Target, adenylate kinase from Candidatus Blackburnbacteria: MIIFLMGTVGSGKSTQAGLLSQKLGAHHLNMGGLLREVADGNNEDAQTVKNLIEKGEFVSDELVTKLVKEYLEGKDKVVMEGFPRTLAQASESGIIPDQVVYINLPDDVSKKRLTARGRIDDTEETIAKRLAIYHKQTEPILEYYRSEGKLIEIDGNRTIPEVAQDIARQVALNV

Starting minibinder, 66 residues: QPPYFSEDFLDDPYEPNELMEYMVEEGYTREQFREVLKGNPSFGLTPEELEELLEEFSEAQAEAAQ

Co-folded model of the target and the binder:
């Protein structure tokens, strides 16, 4: 069982992915965590990933796909976030989810949440730019999974418990 | 742009204490709380900070059981 958890910037997708994973007894794959673990470990790709991260360069779709497939081997239940990031990863990687959960958050709510957390680069202008890039990249992916009948859309403008309970309920209805 | 998967996962706006309150109320275990904290890089926790939060979780569970 593979569930992709996606969400608007500031939606709390990592928190919700962790909570869903605990509810299902699933492994939680966070792509940033996976890449750091590969970079710091004994994987044959460790030095390649480490160099790309240090230079601030893209990890290719091919390498990301390879690392995800290696992670998935022997695991019966996985909730994953941070993949896919492109339509090519979604449609061509051969990594097929059973369900895709999308936590939707209005842009004005996203801006308020991120501004309130007070990180040094969280200006209203930088957040707005990240939202525009996110929507441009994410909308084709959502439409792809929607067209395949795999997309579960969740209202993210609620409390942590309300969102977590709705995700768990909707996932259970589609099992 | 998504060249550094690790930076994109820093977008979660929640605080560890908000998560703790929910997980204590719902009866999650200390180990489940550890796994959710470890699975979210946006918290940016040192090992020492993680252990402090786990102790606070256990204390909050003990108080909730009274």
């Amino acid at each position: 069982m593979i569930i992709f958890l996606m969400g608007t910037v500031g939606s709390g997708k990592s928190t919700q992915a962790g909570l869903l994973s605990q509810k299902l007894g699933a492994h939680h794959l966070n792509m940033g965590g996976l890449l750091r673990e590969v970079a710091d470990g004994n994987n044959e790709d460790a030095q390649t990933v480490k160099n790309l991260i240090e230079k601030g360069e893209f990890v290719s779709d091919e390498l990301v796909t390879k690392l995800v497939k290696e992670y998935l081997e022997g695991k019966d239940k996985v909730v994953m976030e941070g993949f896919p990031r492109t339509l090519a990863q979604a449609s061509e990687s051969g990594i097929i989810p059973d369900q895709v959960v999308y936590i939707n958050l209005p842009d004005d709510v996203s801006k308020k949440r991120l501004t309130a957390r007070g990180r040094i680069d969280d200006t209203e202008e930088t957040i707005a730019k990240r939202l525009a890039i996110y929507h441009k990249q994410t909308e084709p992916i959502l439409e792809y999974y929607r067209s395949e009948g795999k997309l579960i859309e969740i209202d993210g403008n609620r409390t942590i418990p309300e969102v977590a309970q709705d995700i768990a309920r909707q996932v259970a209805l589609n099992v | 742009q998504p060249p550094y998967f690790s930076e994109d996962f820093l977008d979660d706006p929640y605080e560890p204490n908000e998560l703790m309150e929910y997980m204590v109320e719902e009866g999650y275990t200390r180990e489940q709380f550890r796994e959710v904290l470890k699975g979210n890089p946006s918290f940016g926790l040192t090992p020492e900070e993680l252990e402090e939060l786990l102790e606070e979780f256990s204390e909050a569970q003990a108080e909730a059981a009274q």

The site centred on the target's phosphate-binding loop, around Val9 to Thr15, flanked by Arg113, Arg117 and Arg119. The binder's N-terminal loop ran through it from a patch near target Met31, Val64 and Arg85, while its helices lay against target Leu19, Gln22 and Pro161. Structures and outcomes alike were computed, not measured, with each effect reflecting how a predicted interface scored. Each round changed the parent sequence, the best design so far, and only a variant that scored above it was carried forward.

Round 1 combined P2L and Y22F, and predicted binding was unchanged. Without the hydroxyl, binder residue 22 still rested on target Leu19 and Pro161, though it lost Ala164, suggesting that the ring was enough for this nonpolar surface. Binder Pro2 had only grazed target Phe58, and leucine found no lasting partner.

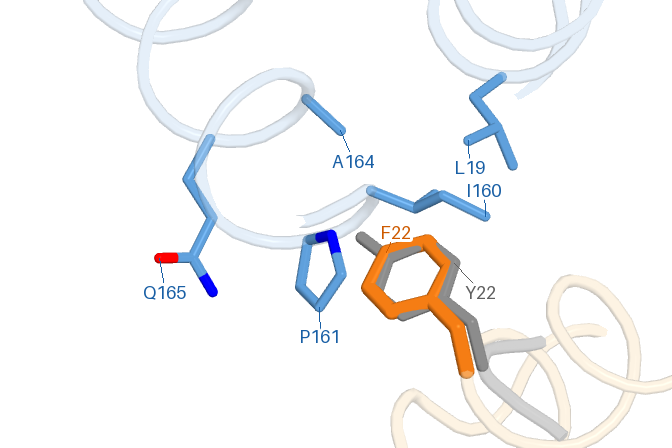
Y22F beside target Leu19, Pro161 and Ala164, with the old side chain gray, the new one orange and target residues blue. Throughout, dashed lines are the polar contacts of just the one model drawn; the text goes by what most predictions agree on, which may be fewer bonds.

Round 2 made F5Q, L10H, Y22D and V36D, and brought a large predicted loss. The variant could not be placed reliably. Binder Phe5 had lain against target Met31, Leu35 and Val64, and binder Tyr22 and Val36 against target Leu19. Polar or charged replacements probably suited these greasy surfaces poorly, though no single change could be blamed.

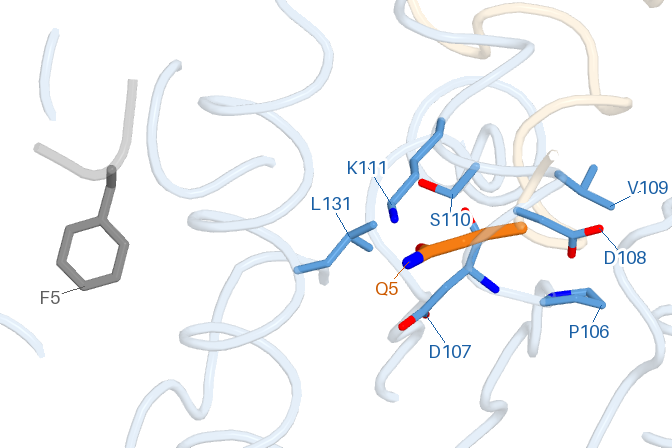
F5Q, with the variant laid onto the earlier pose and target Pro106 to Lys111 and Leu131 drawn.

In round 3, F5Y and P41N left the score about level. The binder's new Tyr5 gave up the hydrophobic contacts of phenylalanine and only brushed target Arg85. Binder Asn41 hydrogen-bonded to target Asn30 and Arg36, where proline had simply leaned on Asn30, so the two effects may have offset each other.

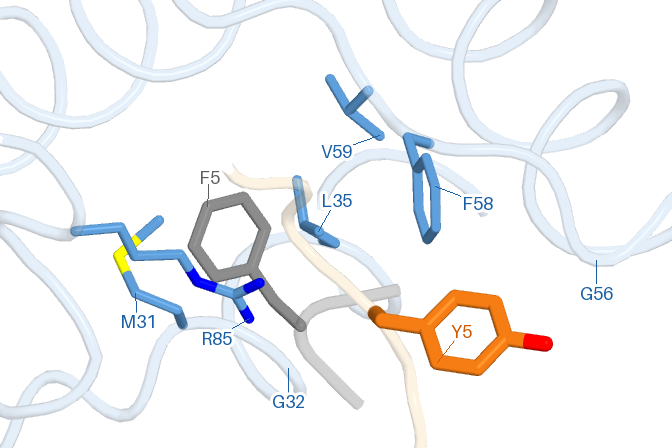
F5Y near target Met31, Leu35 and Arg85.

Round 4 tried P2L, F9E and Y22F, with no appreciable predicted gain or loss. Binder Phe9 had covered target Asn30, Met31 and Gly32, whereas glutamate formed a salt bridge with target Arg36. An ion pair apparently could stand in for the ring at this position.

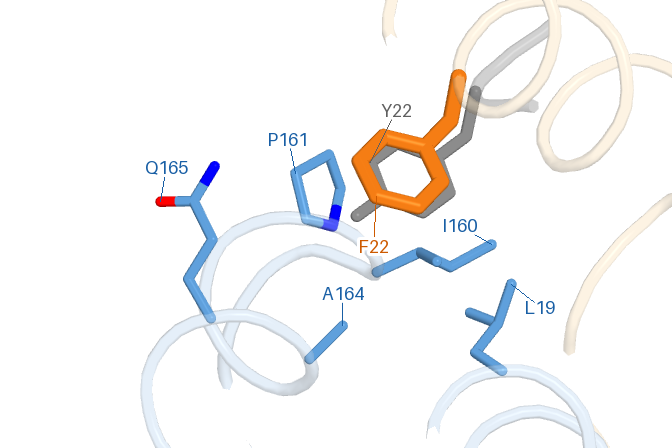
Y22F beside target Leu19, Ile160 and Pro161.

With F9Y and Q32R in round 5, the modelled interface deteriorated. Binder Tyr9 kept only target Gly32 of its predecessor's partners, while binder Arg32 added a hydrogen bond to target Gln22. Binder Phe5 lost target Met31 and Arg85, but that had also happened in neutral rounds, so the contacts did not fully explain the decline.

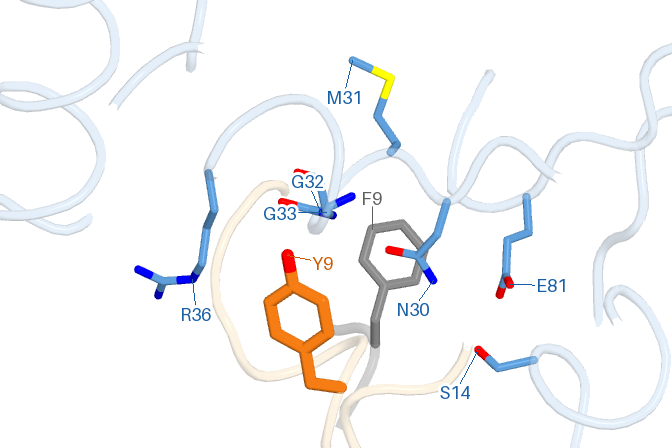
F9Y near target Asn30, Gly32 and Arg36.

Round 6, F9R with D11I, scored far below the parent sequence and gave no dependable binding geometry. Isoleucine could not reproduce binder Asp11's salt bridge with target Arg130, and binder Arg9 brought positive charge toward target Arg36. Both changes plausibly worked against this basic site.

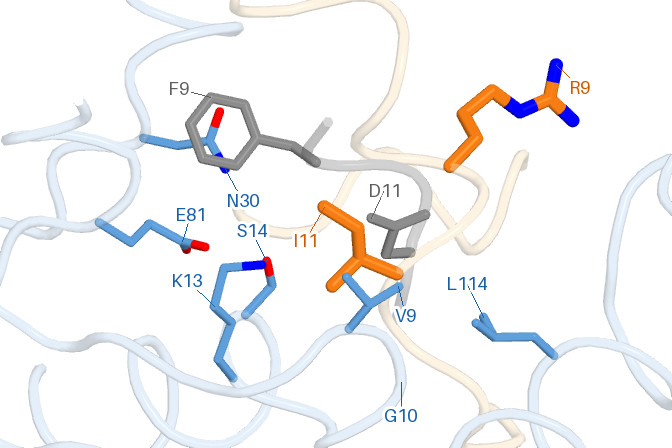
D11I and F9R with target Val9, Gly10, Lys13 and Asn30.

Round 7 introduced D8S, L19Y, E26R and F43L, and predicted binding was sharply reduced. The model had no firm placement for the binder. Serine removed binder Asp8's charge pairing with target Arg85, and tyrosine enlarged binder Leu19 where it had met the target's own Leu19. Binder Glu26 and Phe43 had been marginal contacts, but their effects could not be separated out.

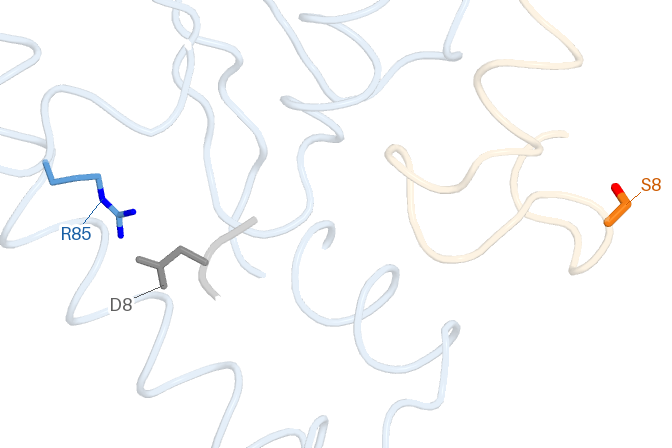
D8S and target Arg85, with the variant laid onto the earlier pose.

The round 8 variant, carrying P2K, Y14T and Y28S, was predicted to bind more weakly. Binder Tyr14 had lain across target Gly12, Thr15 and Ile160 and hydrogen-bonded to Arg113, while threonine merely skimmed Arg119. Binder Ser28 lost the tyrosine's contact with target Gln22. The binder settled differently, perhaps because the smaller side chains no longer braced it.

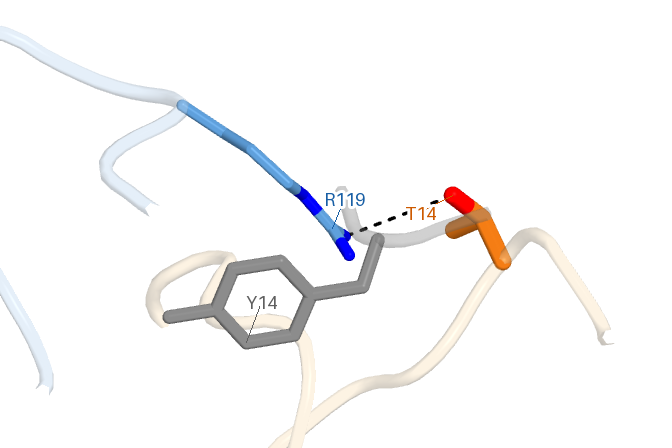
Y14T and target Arg119, with the old binder laid onto the new pose.

Round 9 brought F5Y, E35Q and S58A, and the modelled interface held roughly even. Binder Tyr5 made no persistent contact, so in this background losing the phenylalanine's packing seemed to cost little. Binder residue 35 stayed at the fringe of target Gln22, and binder residue 58 remained off the interface.

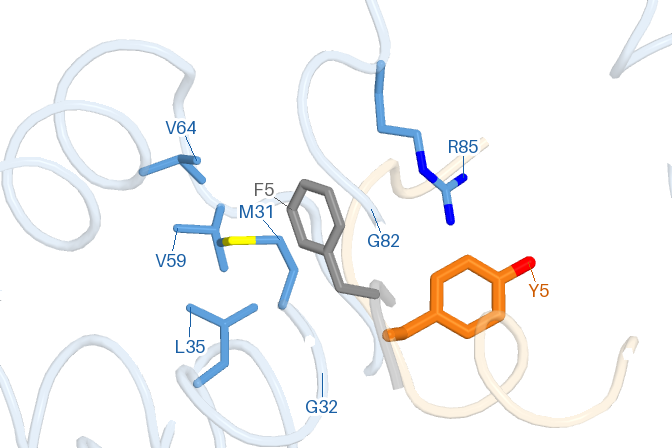
F5Y near target Met31, Val64 and Arg85.

Round 10 paired E15K with Y22F and produced a predicted gain. Binder Glu15 had had no regular partner, and lysine came only faintly into contact with target Arg117. Binder Phe22 sat on target Leu19 and Pro161 as in rounds 1 and 4. Those neutral rounds hinted at a role for E15K, but it was not tested alone and its contacts offered no explanation. Both changes entered the parent sequence.

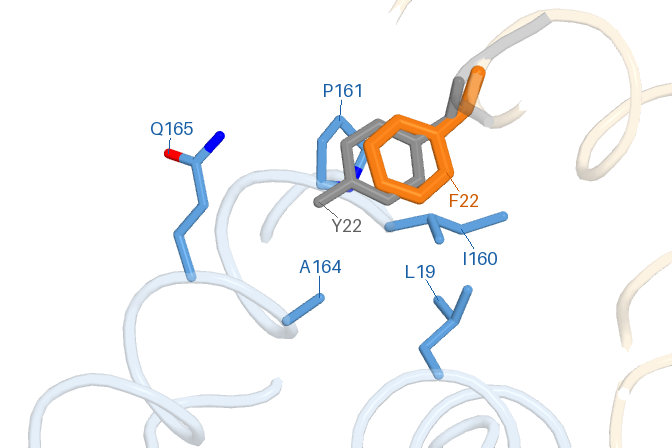
Y22F beside target Leu19, Pro161 and Ala164.

In round 11, L10D, D12W, K15W and Q32S made the modelled interface deteriorate severely. Binder Asp12 had hydrogen-bonded to the backbone of target Ser14 and Thr15 and to the Thr15 side chain, much as a phosphate might. Tryptophan lost those bonds and lay against target Gly10, Arg113 and Arg117 instead. Binder Asp10 took over the backbone bond to target Gly10 from binder Asp11, which also lost its salt bridge to target Lys13. Disruption of this network was the likeliest cause.

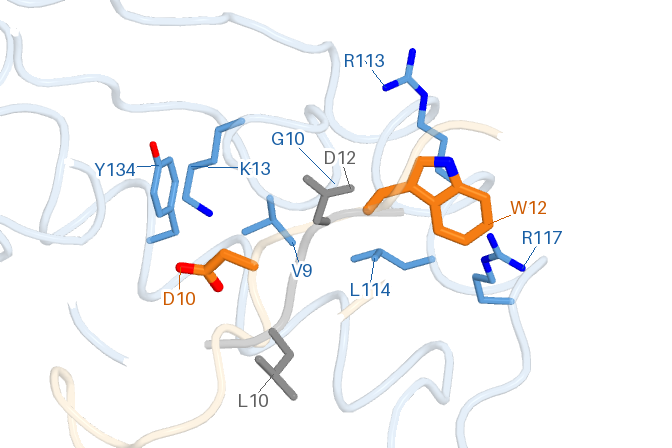
D12W and L10D among target Val9, Gly10, Arg113 and Arg117.

Round 12 combined F5Y, F9E and E18D, and predicted binding improved. In the parent sequence, binder Phe5 had moved over to target Ile53 and Gly56 to Phe58. Tyrosine returned to the Met31, Leu35 and Val64 patch and hydrogen-bonded to target Gln89. Binder Glu9, replacing a phenylalanine that had lost its partners, bonded to the backbone of target Gly32 and paired with Arg36. Binder Asp18 remained peripheral. F5Y and F9E had each appeared in neutral rounds, so the benefit may have depended on the combination or the background. All three changes were kept.

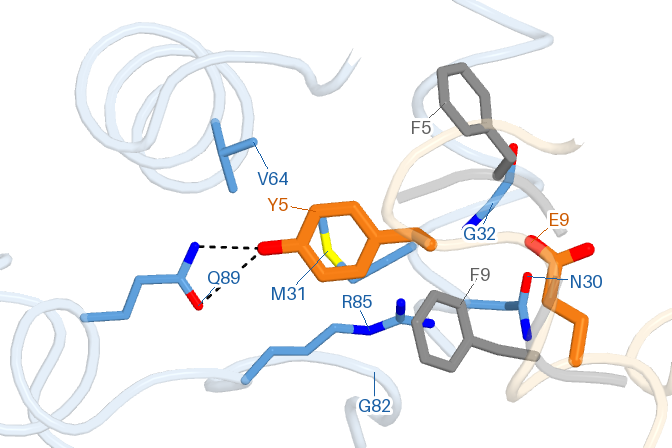
F5Y and F9E with target Met31, Gly32, Val64 and Gln89.

The round 13 changes, Y5R, D11T, D18N and F22Y, scored below the parent sequence. Binder Arg5 failed to engage the patch that tyrosine had filled. Binder Thr11 preserved the contact with target Val9 and the backbone bond to Gly10, but not the salt bridge to Lys13. Binder positions 18 and 22 kept their contacts, which pointed toward the two loop changes.

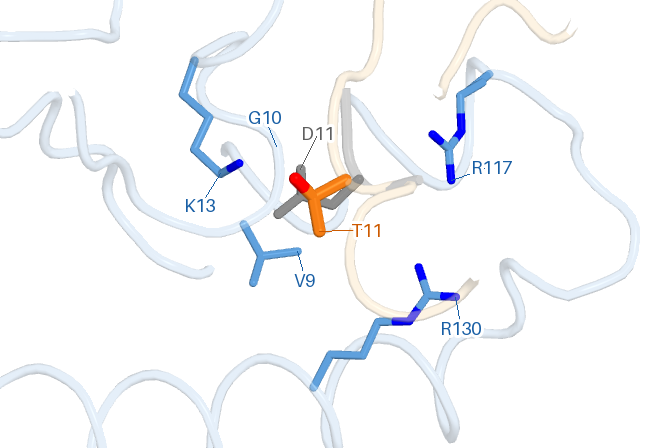
D11T beside target Val9, Gly10 and Lys13.

Round 14 made S6E, L10Y, D12R and F22Y, and the variant was predicted to bind much more weakly. Binder Arg12 forfeited the aspartate's hydrogen bonds and put positive charge near target Arg117 and Arg119, a probable source of repulsion. The binder moved, and its Tyr5 left target Met31, Leu35 and Val64. A new hydrogen bond from binder Tyr10 to target Arg130 evidently did not compensate.

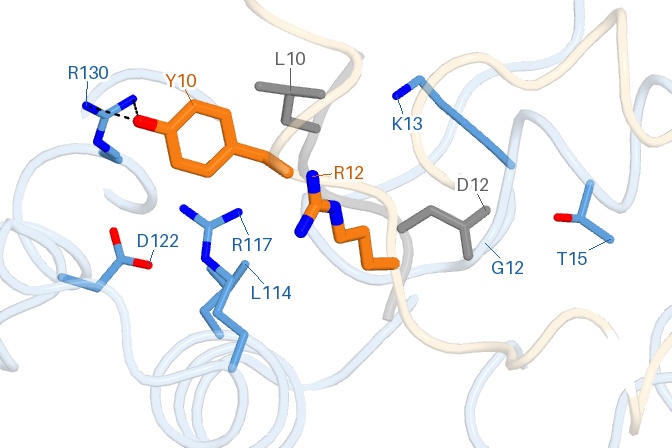
L10Y and D12R among target Lys13, Thr15, Arg117 and Arg130.

With P2L, Y4M, E35Q and G44A in round 15, the modelled interface improved. Binder Met4 retained the backbone bond to target Arg85 and added contacts with Glu57 and Phe58, which its flexible, nonpolar side chain may have made easier. The other three positions had little or no contact. Elsewhere, binder Phe22 reached target Ile160 and binder Gly39 formed a backbone bond to target Asn30, though binder Glu9 lost its bond to target Gly32. Y4M was a plausible but unproven contributor, and all four changes joined the parent sequence.

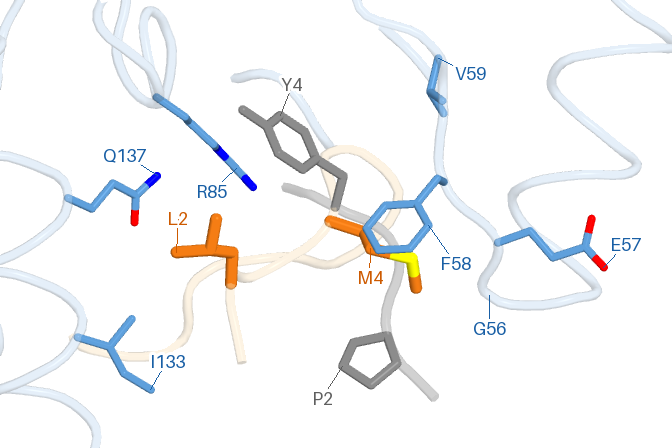
Y4M and P2L near target Glu57, Phe58 and Arg85.

Round 16, with D12N, Y14R and G39E, gave a steep predicted loss and no trustworthy arrangement of the complex. Asparagine kept the size of binder Asp12 but removed its charge. Arginine replaced the binder's Tyr14 ring beside target Arg113, and glutamate added bulk where binder Gly39 had approached target Asn30. Any of these could have unseated the binder.

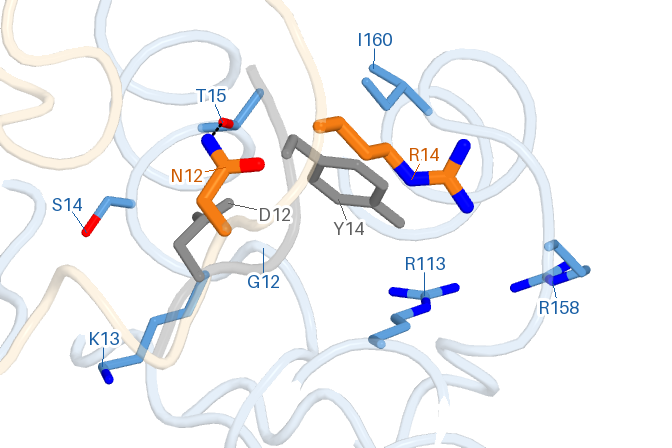
Y14R and D12N among target Ser14, Thr15, Arg113 and Ile160.

Round 17 tried Y5F, L10H and D11K, which scored far below the parent sequence. Lacking the hydroxyl, binder Phe5 lost the bond to target Gln89 and moved to Ile53 as the binder repositioned. Binder His10 lost the backbone bond to target Arg117. Binder Lys11 exchanged the salt bridge with target Lys13 for a like-charge approach to Arg119, probably another electrostatic mismatch.

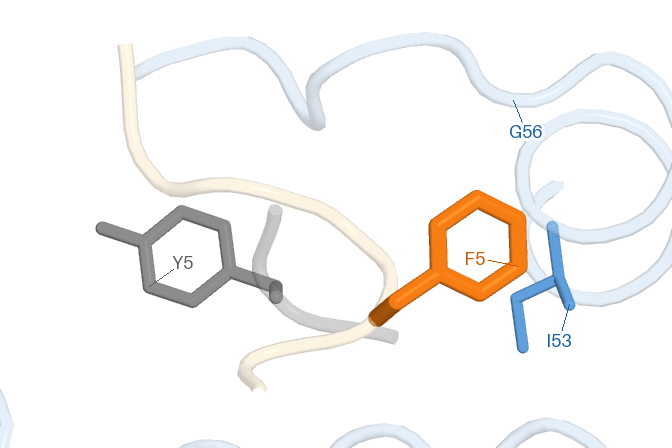
Y5F with target Ile53 and Gly56, the old binder laid onto the new pose.

The best design came from round 15 and carried P2L, Y4M, F5Y, F9E, E15K, E18D, Y22F, E35Q and G44A. It scored far above the start, with a confidently modelled interface.

Final sequence: QLPMYSEDELDDPYKPNDLMEFMVEEGYTREQFRQVLKGNPSFALTPEELEELLEEFSEAQAEAAQ

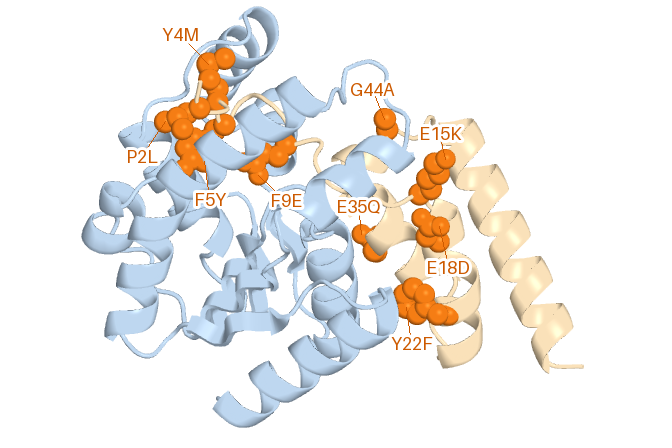
The final complex, with the target pale blue, the binder pale orange and side chains that differ from the start as orange spheres.

For this target, the predictions favored an acidic binder loop laid through the basic phosphate-binding site. At its centre, binder Asp12 bonded to target Ser14 and Thr15, and binder Asp11 paired with target Lys13. Every variant that replaced either scored lower, although always with other changes present. Acids also suited binder positions 8 and 9, which ended up paired with target Arg36 and Lys13 respectively. Binder Leu10 supplied a backbone bond to target Arg117, and binder Tyr14 both covered target Thr15 and Ile160 and bonded to Arg113.

On the flanks, the predictions favored tyrosine at binder position 5, reaching target Met31, Val64 and Gln89 once Glu9 was present, with methionine at position 4 against target Phe58. Nonpolar side chains at binder positions 19, 22, 23 and 36 suited the surface around target Leu19, Ile160 and Pro161. The changes to avoid, judging from these combined variants, were positive charge at binder positions 5, 9, 11, 12 or 14, a bulky or neutral replacement for Asp12, loss of the Tyr14 ring, and acids on the hydrophobic helix faces.